# Minibinder edits against a MarR family transcriptional regulator

The binder covers a patch of β-strands and neighbouring loops on a MarR family transcriptional regulator from Halomonadaceae. The middle of the patch is largely hydrophobic, with charged side chains and exposed backbone around its rim. The 72-residue minibinder lays two helices across it.

Target sequence: MTISKKSASVHQVEPDDKEPTSVAGLELENRLGYALRRAQLTVFKHFNEAMQAYEIRPAQFSSLVVIEGYPGITQTNLAKILDIDPPRIVSLINHLEERGLALRVRCKRDKRSHGIFLSKKGEALTEQLKALAEQSDIQATQSLSEIERRQLLSLLVKIYAPDTADE

Starting binder sequence: RRRRRRWRRRQRRRRELREKLEDVWDEYFSALEKARKKPKGKGGSPDISPETAESIYRKFKRKVRKVYEEFD

This is the structural model for those sequences.
């Protein structure tokens, strides 16, 4: 497909013959799946850069925040909330425990019942990471106003959690 | 030597935190059990209303927060 178009004007703006550099003008530009994937790559790039010193990946951060909000959560429920495969969530929690950030706590009445809690170190780190995550989100979306960023979040929630969007 | 003492101190503090959380966790399950009523006729498991379960969980969360605030 030839993309080159010539338009004469006072400023002389031309498309050039270089290799294509974007999907602009293609059907793919209109596909939500492509747009979401590219946006996620950008957001996660900024997140990973901001969290590099802490060695925290997005799934670990999400887990810490969910455990903070729901102390005593089970592995099964944590996996469901985050939509993470059970083997992956088990490995993730093991790593959090190895780092001293989380604890598996047994019920004295039923030693088969486990709840997941943050350690004191994990609680303190989670608070720091929330601030970094907020800042990294802002940096990743500098082309959006604060209102637009909040609207984007609201629309995304309607997609992945439609039952909560009616509230 | 200093690293070993710091490591032992951290493990002791983690065990202490775990023990405090175990107490609060057990209290939570005890509260859930007490909130269940035995049905007349003994035909099935008692139910807890969602509102009651949520209230018990909110109380549990406050106690967990208290553990963190009071922990050295």
């Amino acid at each position: 497909m030839t993309i080159s178009k010539k338009s004469a004007s006072v400023h002389q703006v031309e498309p050039d013959d270089k290799e294509p550099t974007s999907v602009a003008g293609l059907e793919l530009e209109n596909r939500l799946g492509y747009a979401l994937r590219r946006a996620q790559l950008t957001v996660f790039k900024h997140f990973n850069e901001a969290m590099q010193a802490y060695e925290i990946r997005p799934a670990q951060f999400s887990s810490l925040v969910v455990i903070e909000g729901y102390p005593g959560i089970t592995q099964t429920n944590l996996a469901k909330i985050l939509d993470i495969d059970p083997p992956r969530i088990v490995s993730l929690i093991n790593h959090l425990e190895e780092r001293g950030l989380a604890l598996r706590v047994r019920c004295k009445r039923d030693k088969r019942s486990h709840g997941i809690f943050l350690s004191k170190k994990g609680e303190a780190l989670t608070e720091q990471l929330k601030a970094l995550a907020e800042q990294s989100d802002i940096q990743a979306t500098q082309s959006l106003s604060e209102i637009e960023r909040r609207q984007l979040l609201s629309l995304l929630v309607k997609i992945y959690a439609p039952d909560t969007a009616d509230e | 030597r200093r690293r070993r003492r710091r490591w032992r101190r951290r493990q002791r503090r983690r065990r202490e935190l775990r023990e405090k959380l175990e107490d609060v966790w057990d209290e939570y399950f005890s509260a859930l059990e007490k909130a269940r009523k035995k049905p007349k006729g003994k035909g099935g498991s008692p139910d807890i209303s969602p509102e009651t379960a949520e209230s018990i969980y909110r109380k549990f969360k406050r106690k967990v927060r208290k553990v963190y605030e009071e922990f050295d």

All structures and changes in binding described here come from computer prediction, and none is a laboratory measurement. Each mutant is made from, and compared with, the working design, meaning the best binder up to that point. Edited residues are always the binder's.

1. Arginine 14 to phenylalanine with phenylalanine 60 to tyrosine is predicted to weaken binding greatly. In the working design, Arg14 on the first helix grazes the target around Leu103, while Phe60 on the second rests against target Pro71 and Phe117. The mutant cannot be placed reliably on the target. A hydroxyl may be costly in that nonpolar spot, but the effects of the two edits cannot be separated. Neither is kept.

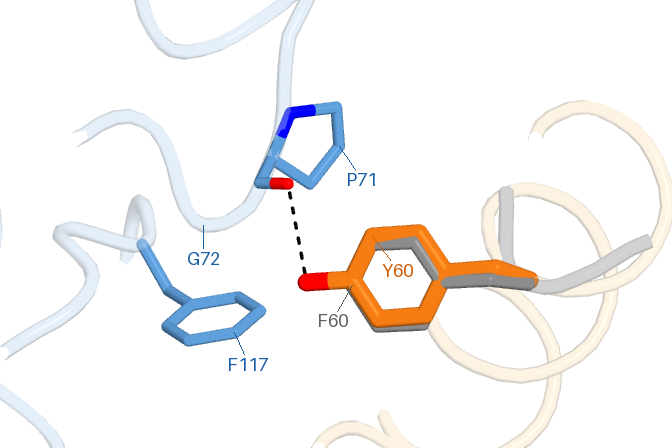
Phenylalanine 60 to tyrosine beside target Pro71, Gly72 and Phe117, with the old side chain gray, the new one orange and target residues blue. In every panel, a dashed line is a polar contact in that particular model; the text follows the consensus of the predictions, so the two can differ.

2. Leucine 21 to valine plus lysine 61 to tyrosine is expected to hurt badly. Binder Leu21 touches target Phe117, and binder Lys61 lies against target Pro71 while hydrogen bonding to the backbone of Gly69. No dependable complex emerges after the edits. Valine may be too short to reach the ring, and tyrosine may fail to replace the lysine's bond. Both edits are dropped.

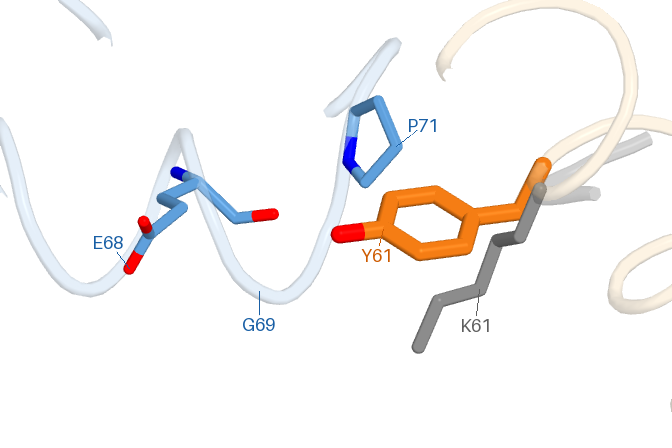
Lysine 61 to tyrosine, overlaid on the earlier design's pose, near target Glu68, Gly69 and Pro71.

3. Together, glutamate 22 to leucine, phenylalanine 29 to tyrosine and phenylalanine 71 to asparagine are predicted to impair binding severely. The original side chains meet target Val105, Cys107 and Lys120, respectively. With widely spaced contacts altered at once and the mutant's placement uncertain, the cause remains open. The starting sequence stays the working design.

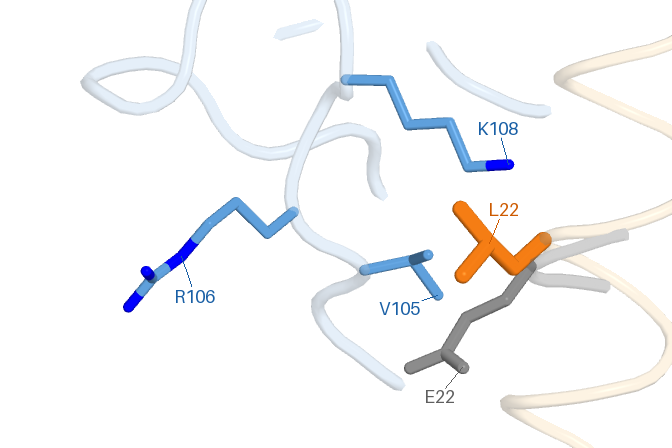
Glutamate 22 to leucine, with target Val105, Arg106 and Lys108.

4. Glutamate 22 to glutamine and valine 64 to isoleucine leave predicted binding about the same. Gln22 keeps the contact with target Val105, reaches Lys108 and hydrogen bonds to the backbone of Arg106. Ile64 sits against target Pro71 and Phe117 just as valine does, and binder Glu33 gains a salt bridge to target Arg109. The added contacts bring no evident benefit, and the edits are not adopted.

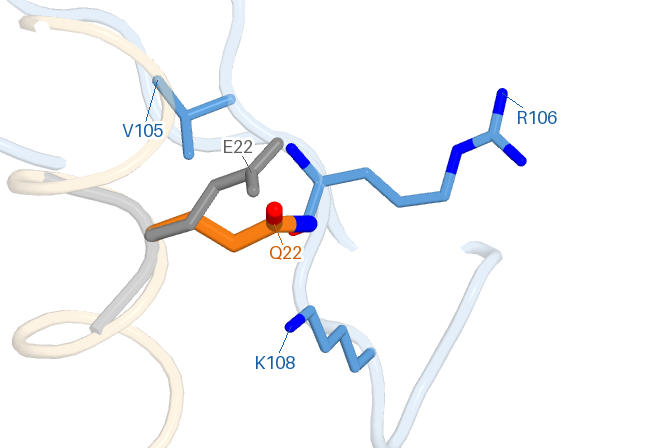
Glutamate 22 to glutamine next to target Val105, Arg106 and Lys108.

5. A mutant combining leucine 21 to lysine, aspartate 26 to lysine and phenylalanine 71 to leucine is predicted to diminish binding sharply. Binder Asp26 normally lies against target Lys108 and Arg109 and bonds to the latter's backbone. A lysine there plausibly repels this basic loop, while Lys21 would bring charge up to target Phe117. There is no trustworthy model of the complex to confirm either idea, and the mutant is set aside.

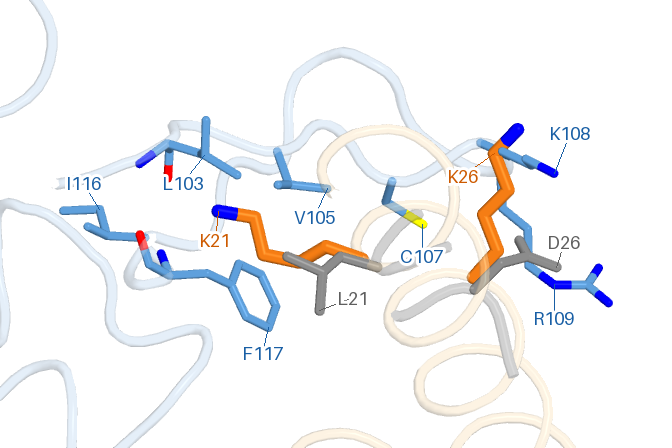
Leucine 21 to lysine and aspartate 26 to lysine, overlaid on the earlier pose, near target Val105, Lys108, Arg109 and Phe117.

6. Leucine 21 to tryptophan, aspartate 26 to tyrosine and glutamate 33 to aspartate are expected to hurt a great deal. Binder Glu33 only brushes target Arg109, so the other edits are likelier causes. Tryptophan could crowd target Phe117, and tyrosine removes a negative charge beside target Lys108 and Arg109. The new arrangement is too uncertain to read, and nothing carries forward.

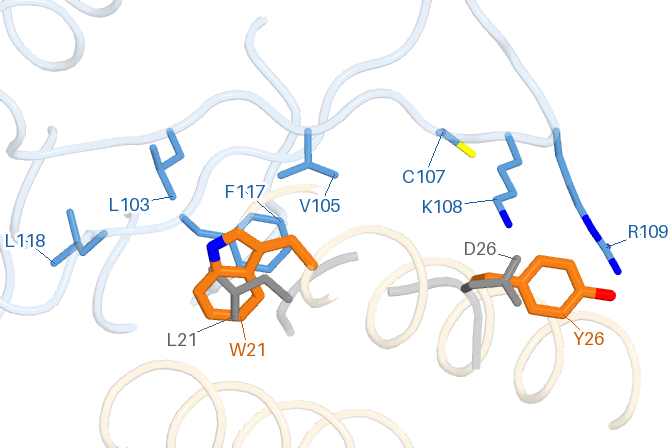
Leucine 21 to tryptophan and aspartate 26 to tyrosine among target Leu103, Val105, Lys108, Arg109 and Phe117.

7. Phenylalanine 29 to histidine with serine 30 to alanine is predicted to improve binding. On the first helix, His29 retains the contact with target Cys107 and adds one with Ser113, while Ala30 takes over serine's contact with target Arg109. A smaller, more polar ring may suit this loop, and alanine generally stabilizes a helix, so either edit could be responsible. Both enter the working design.

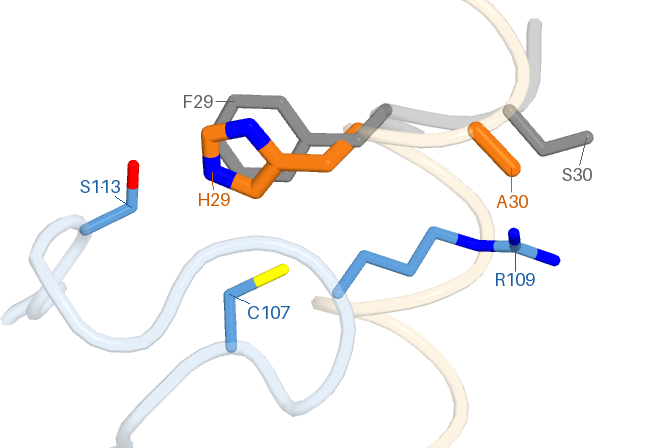
Phenylalanine 29 to histidine and serine 30 to alanine, with target Cys107, Arg109 and Ser113.

8. Changing glutamate 22 to methionine, tyrosine 68 to aspartate and phenylalanine 71 to tryptophan is predicted to weaken binding drastically. Binder Tyr68, near the end of the second helix, leans on target Leu118 and Glu123 and hydrogen bonds to the Leu118 backbone. Aspartate would give up that reach and set one acid near another. This is only an inference, since the mutant finds no convincing position. The edits are discarded.

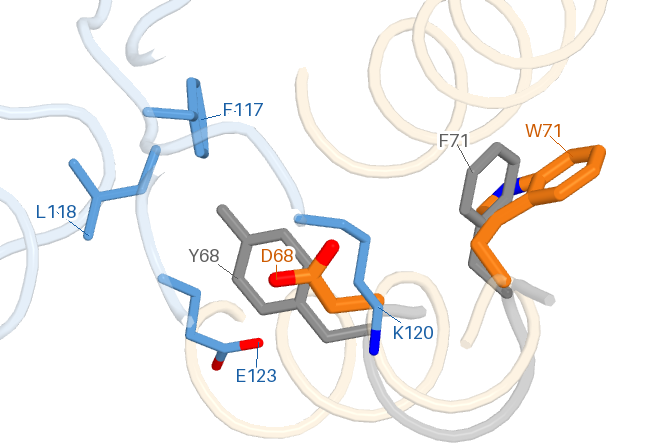
Tyrosine 68 to aspartate and phenylalanine 71 to tryptophan, overlaid on the earlier pose, by target Phe117, Leu118, Lys120 and Glu123.

9. Histidine 29 to asparagine and glutamate 33 to aspartate are expected to make little difference. Asn29 still meets target Cys107 but no longer Ser113, and the shorter Asp33 loses a marginal contact with target Arg109. Neither lost contact therefore seems important, and position 29 appears not to need a ring. The working design keeps His29 and Glu33.

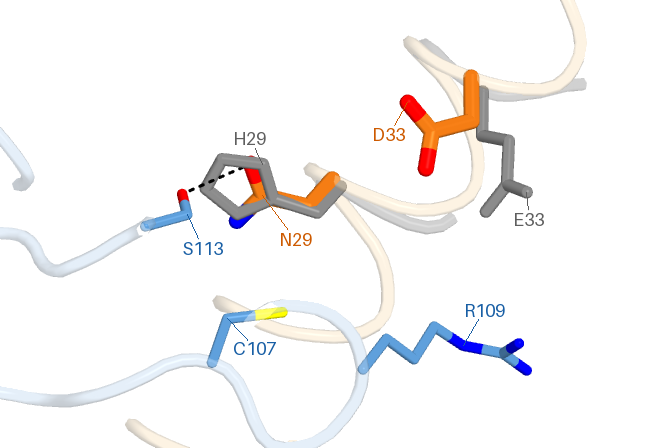
Histidine 29 to asparagine and glutamate 33 to aspartate near target Cys107, Arg109 and Ser113.

10. Tyrosine 57 to glutamate, paired with phenylalanine 71 to leucine, is predicted to impair binding heavily. Binder Tyr57 hydrogen bonds to the backbone of target Pro71, and binder Phe71 lies along target Lys120. Neither replacement holds a lasting contact, and the backbone of binder Tyr68 loses its bond to target Lys120. The smaller side chains seem to loosen two edges of the interface, despite new contacts from binder Leu21 and Asp23. Neither edit is retained.

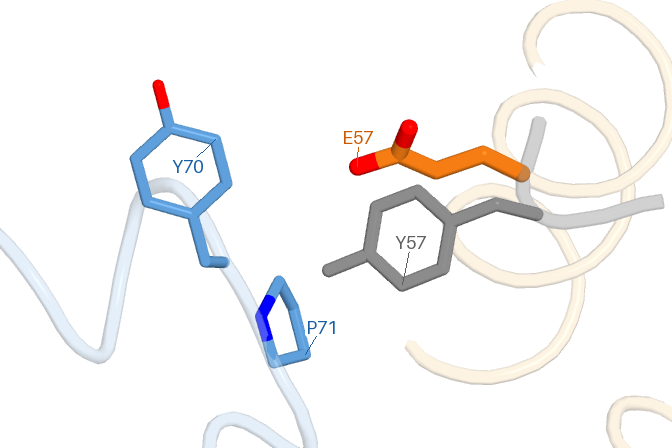
Tyrosine 57 to glutamate beside target Tyr70 and Pro71.

11. Glutamate 22 to valine plus histidine 29 to serine is predicted to diminish binding greatly. Val22 still touches target Val105, but Ser29 only skims target Cys107, whereas histidine contacts both it and Ser113. These modest changes do not fully explain so large a drop. Serine may be too small, and β-branched valine may destabilize the helix. The working design is unchanged.

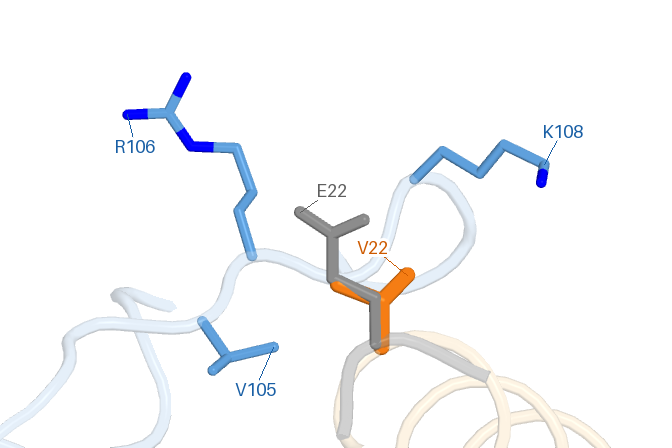
Glutamate 22 to valine, with target Val105, Arg106 and Lys108.

12. Together, arginine 10 to glutamate, glutamate 22 to glutamine and tryptophan 25 to phenylalanine are predicted to strengthen binding. Phe25 covers much the same target surface as tryptophan, including Val105, Cys107, His114, Gly115 and Phe117, and adds Arg106. It gives up hydrogen bonds to the backbone of target Val105 and Ser113, and binder Phe60 takes over its contact with target Gly72. Gln22 again bonds to the backbone of target Arg106, while position 10 has no stable contact before or after. The smaller ring may let the helices seat better, especially as Gln22 brings no gain in mutant 4, but no edit is tested alone. All three carry forward.

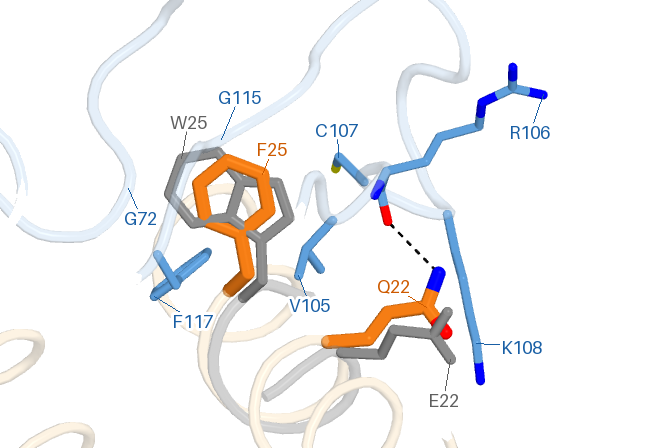
Tryptophan 25 to phenylalanine and glutamate 22 to glutamine among target Gly72, Val105, Arg106, Cys107, Lys108 and Phe117.

13. Leucine 21 to methionine with phenylalanine 60 to alanine is expected to hurt severely. Both original residues press against target Phe117, and Phe60 also covers target Pro71 and Gly72. Alanine probably leaves a hole in this hydrophobic cluster, though the mutant has no reliable modelled position and methionine may contribute. Leu21 and Phe60 stay.

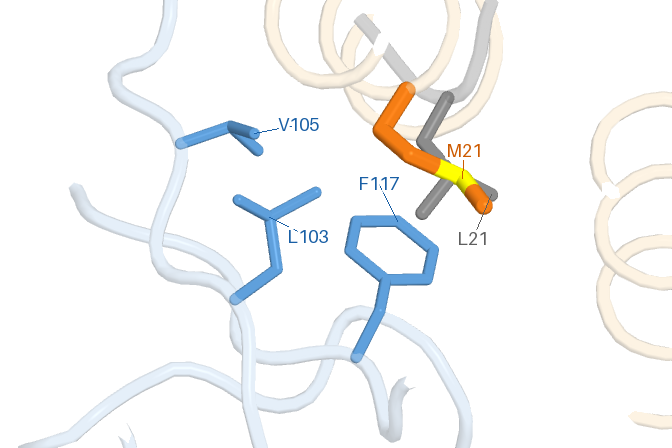
Leucine 21 to methionine near target Leu103, Val105 and Phe117.

14. The combination of glutamine 22 to aspartate, tyrosine 57 to valine and valine 64 to isoleucine is predicted to weaken binding sharply. Gln22 and Tyr57 hydrogen bond to the target backbone at Arg106 and Pro71, respectively, and their shorter replacements may fall out of range. Ile64 is a less likely cause, being tolerated in mutant 4. The new contacts cannot be established, and the edits are dropped.

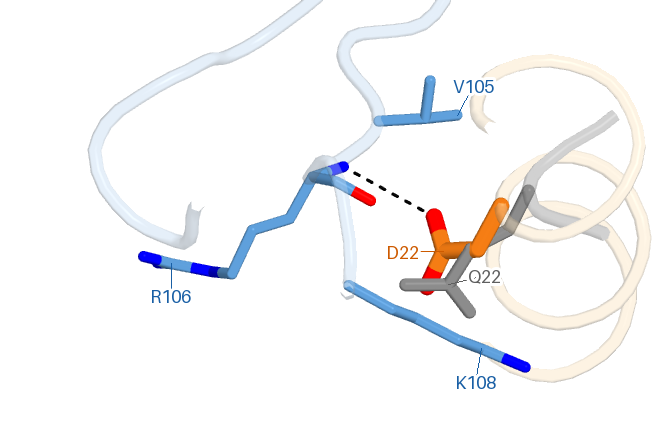
Glutamine 22 to aspartate beside target Val105, Arg106 and Lys108.

15. With arginine 14 to glutamate, histidine 29 to asparagine and proline 39 to alanine, predicted binding is essentially unchanged. Glu14 stays against target Leu103 but loses arginine's contact with Gly100 and its bond to the Glu97 backbone. A new bond from binder Arg18 to the backbone of target Arg104 may compensate. Asn29 still meets target Cys107, and position 39, in the binder's loop, has no lasting contact either way. The mutant is not adopted.

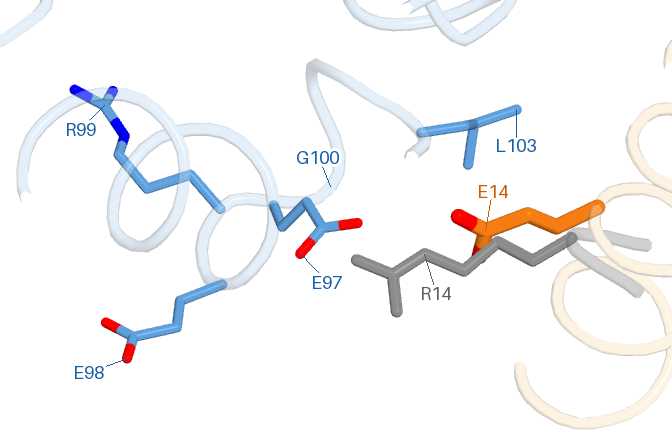
Arginine 14 to glutamate, with target Glu97, Gly100 and Leu103.

16. Histidine 29 to tyrosine plus tyrosine 68 to asparagine is predicted to impair binding. Tyr29 touches target Arg109 as well as Cys107. Asn68 keeps the bond to the backbone of target Leu118 and adds one to Glu123, but no longer nestles against Leu118. Binder positions 68 and 71 also both lose hold of target Lys120. Hydrogen bonds may be a poor substitute for the ring at 68, although Tyr29 could share the blame. Neither edit is kept.

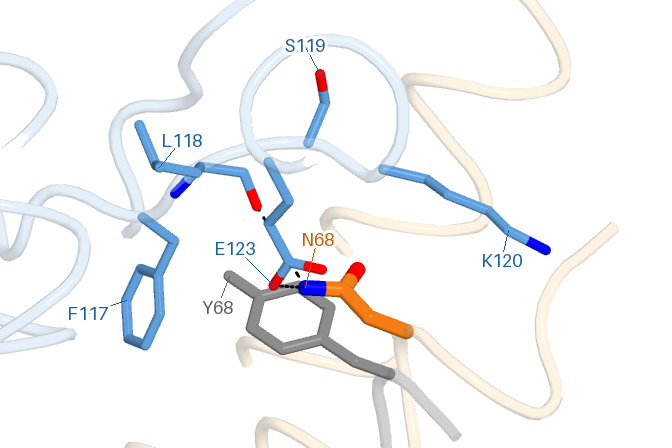
Tyrosine 68 to asparagine near target Leu118, Ser119, Lys120 and Glu123.

The best design overall is mutant 12, which is predicted to bind far better than the start. It carries arginine 10 to glutamate, glutamate 22 to glutamine, tryptophan 25 to phenylalanine, phenylalanine 29 to histidine and serine 30 to alanine.

Final binder sequence: RRRRRRWRREQRRRRELREKLQDVFDEYHAALEKARKKPKGKGGSPDISPETAESIYRKFKRKVRKVYEEFD

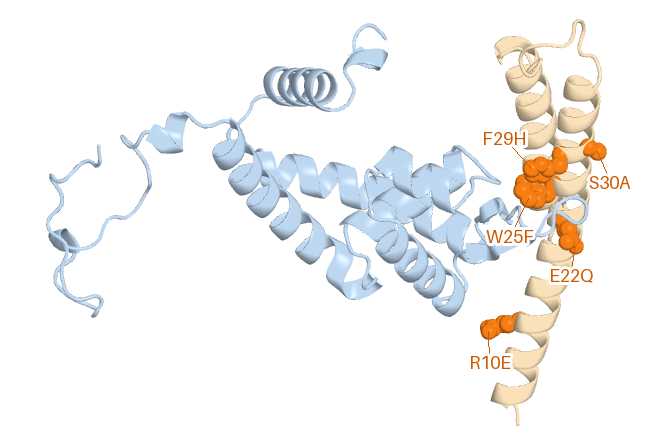
The whole final complex, with the target pale blue, the binder pale orange and side chains that differ from the start as orange spheres.

For this target, the predictions favor a hydrophobic centre in which binder Leu21, Phe25, Phe60 and Val64 surround target Phe117, with isoleucine also tolerated at 64. At the edges they favor aromatic residues: binder Tyr57 and Tyr68, which combine packing with hydrogen bonds to the target backbone, and binder Phe71 against target Lys120. Along the target's Val105 to Arg109 stretch, the preferred binder residues are glutamine at 22, aspartate at 26, histidine or asparagine at 29 and alanine at 30. Binder positions 14, 33 and 39 appear more forgiving.

Because every mutant combines edits, the cautions for individual positions are inferences. The predictions argue against resizing or charging Leu21, shrinking Phe60 or adding a hydroxyl to it, placing lysine or a bulky ring at 26 beside the target's basic loop, and trading the edge aromatics for smaller side chains.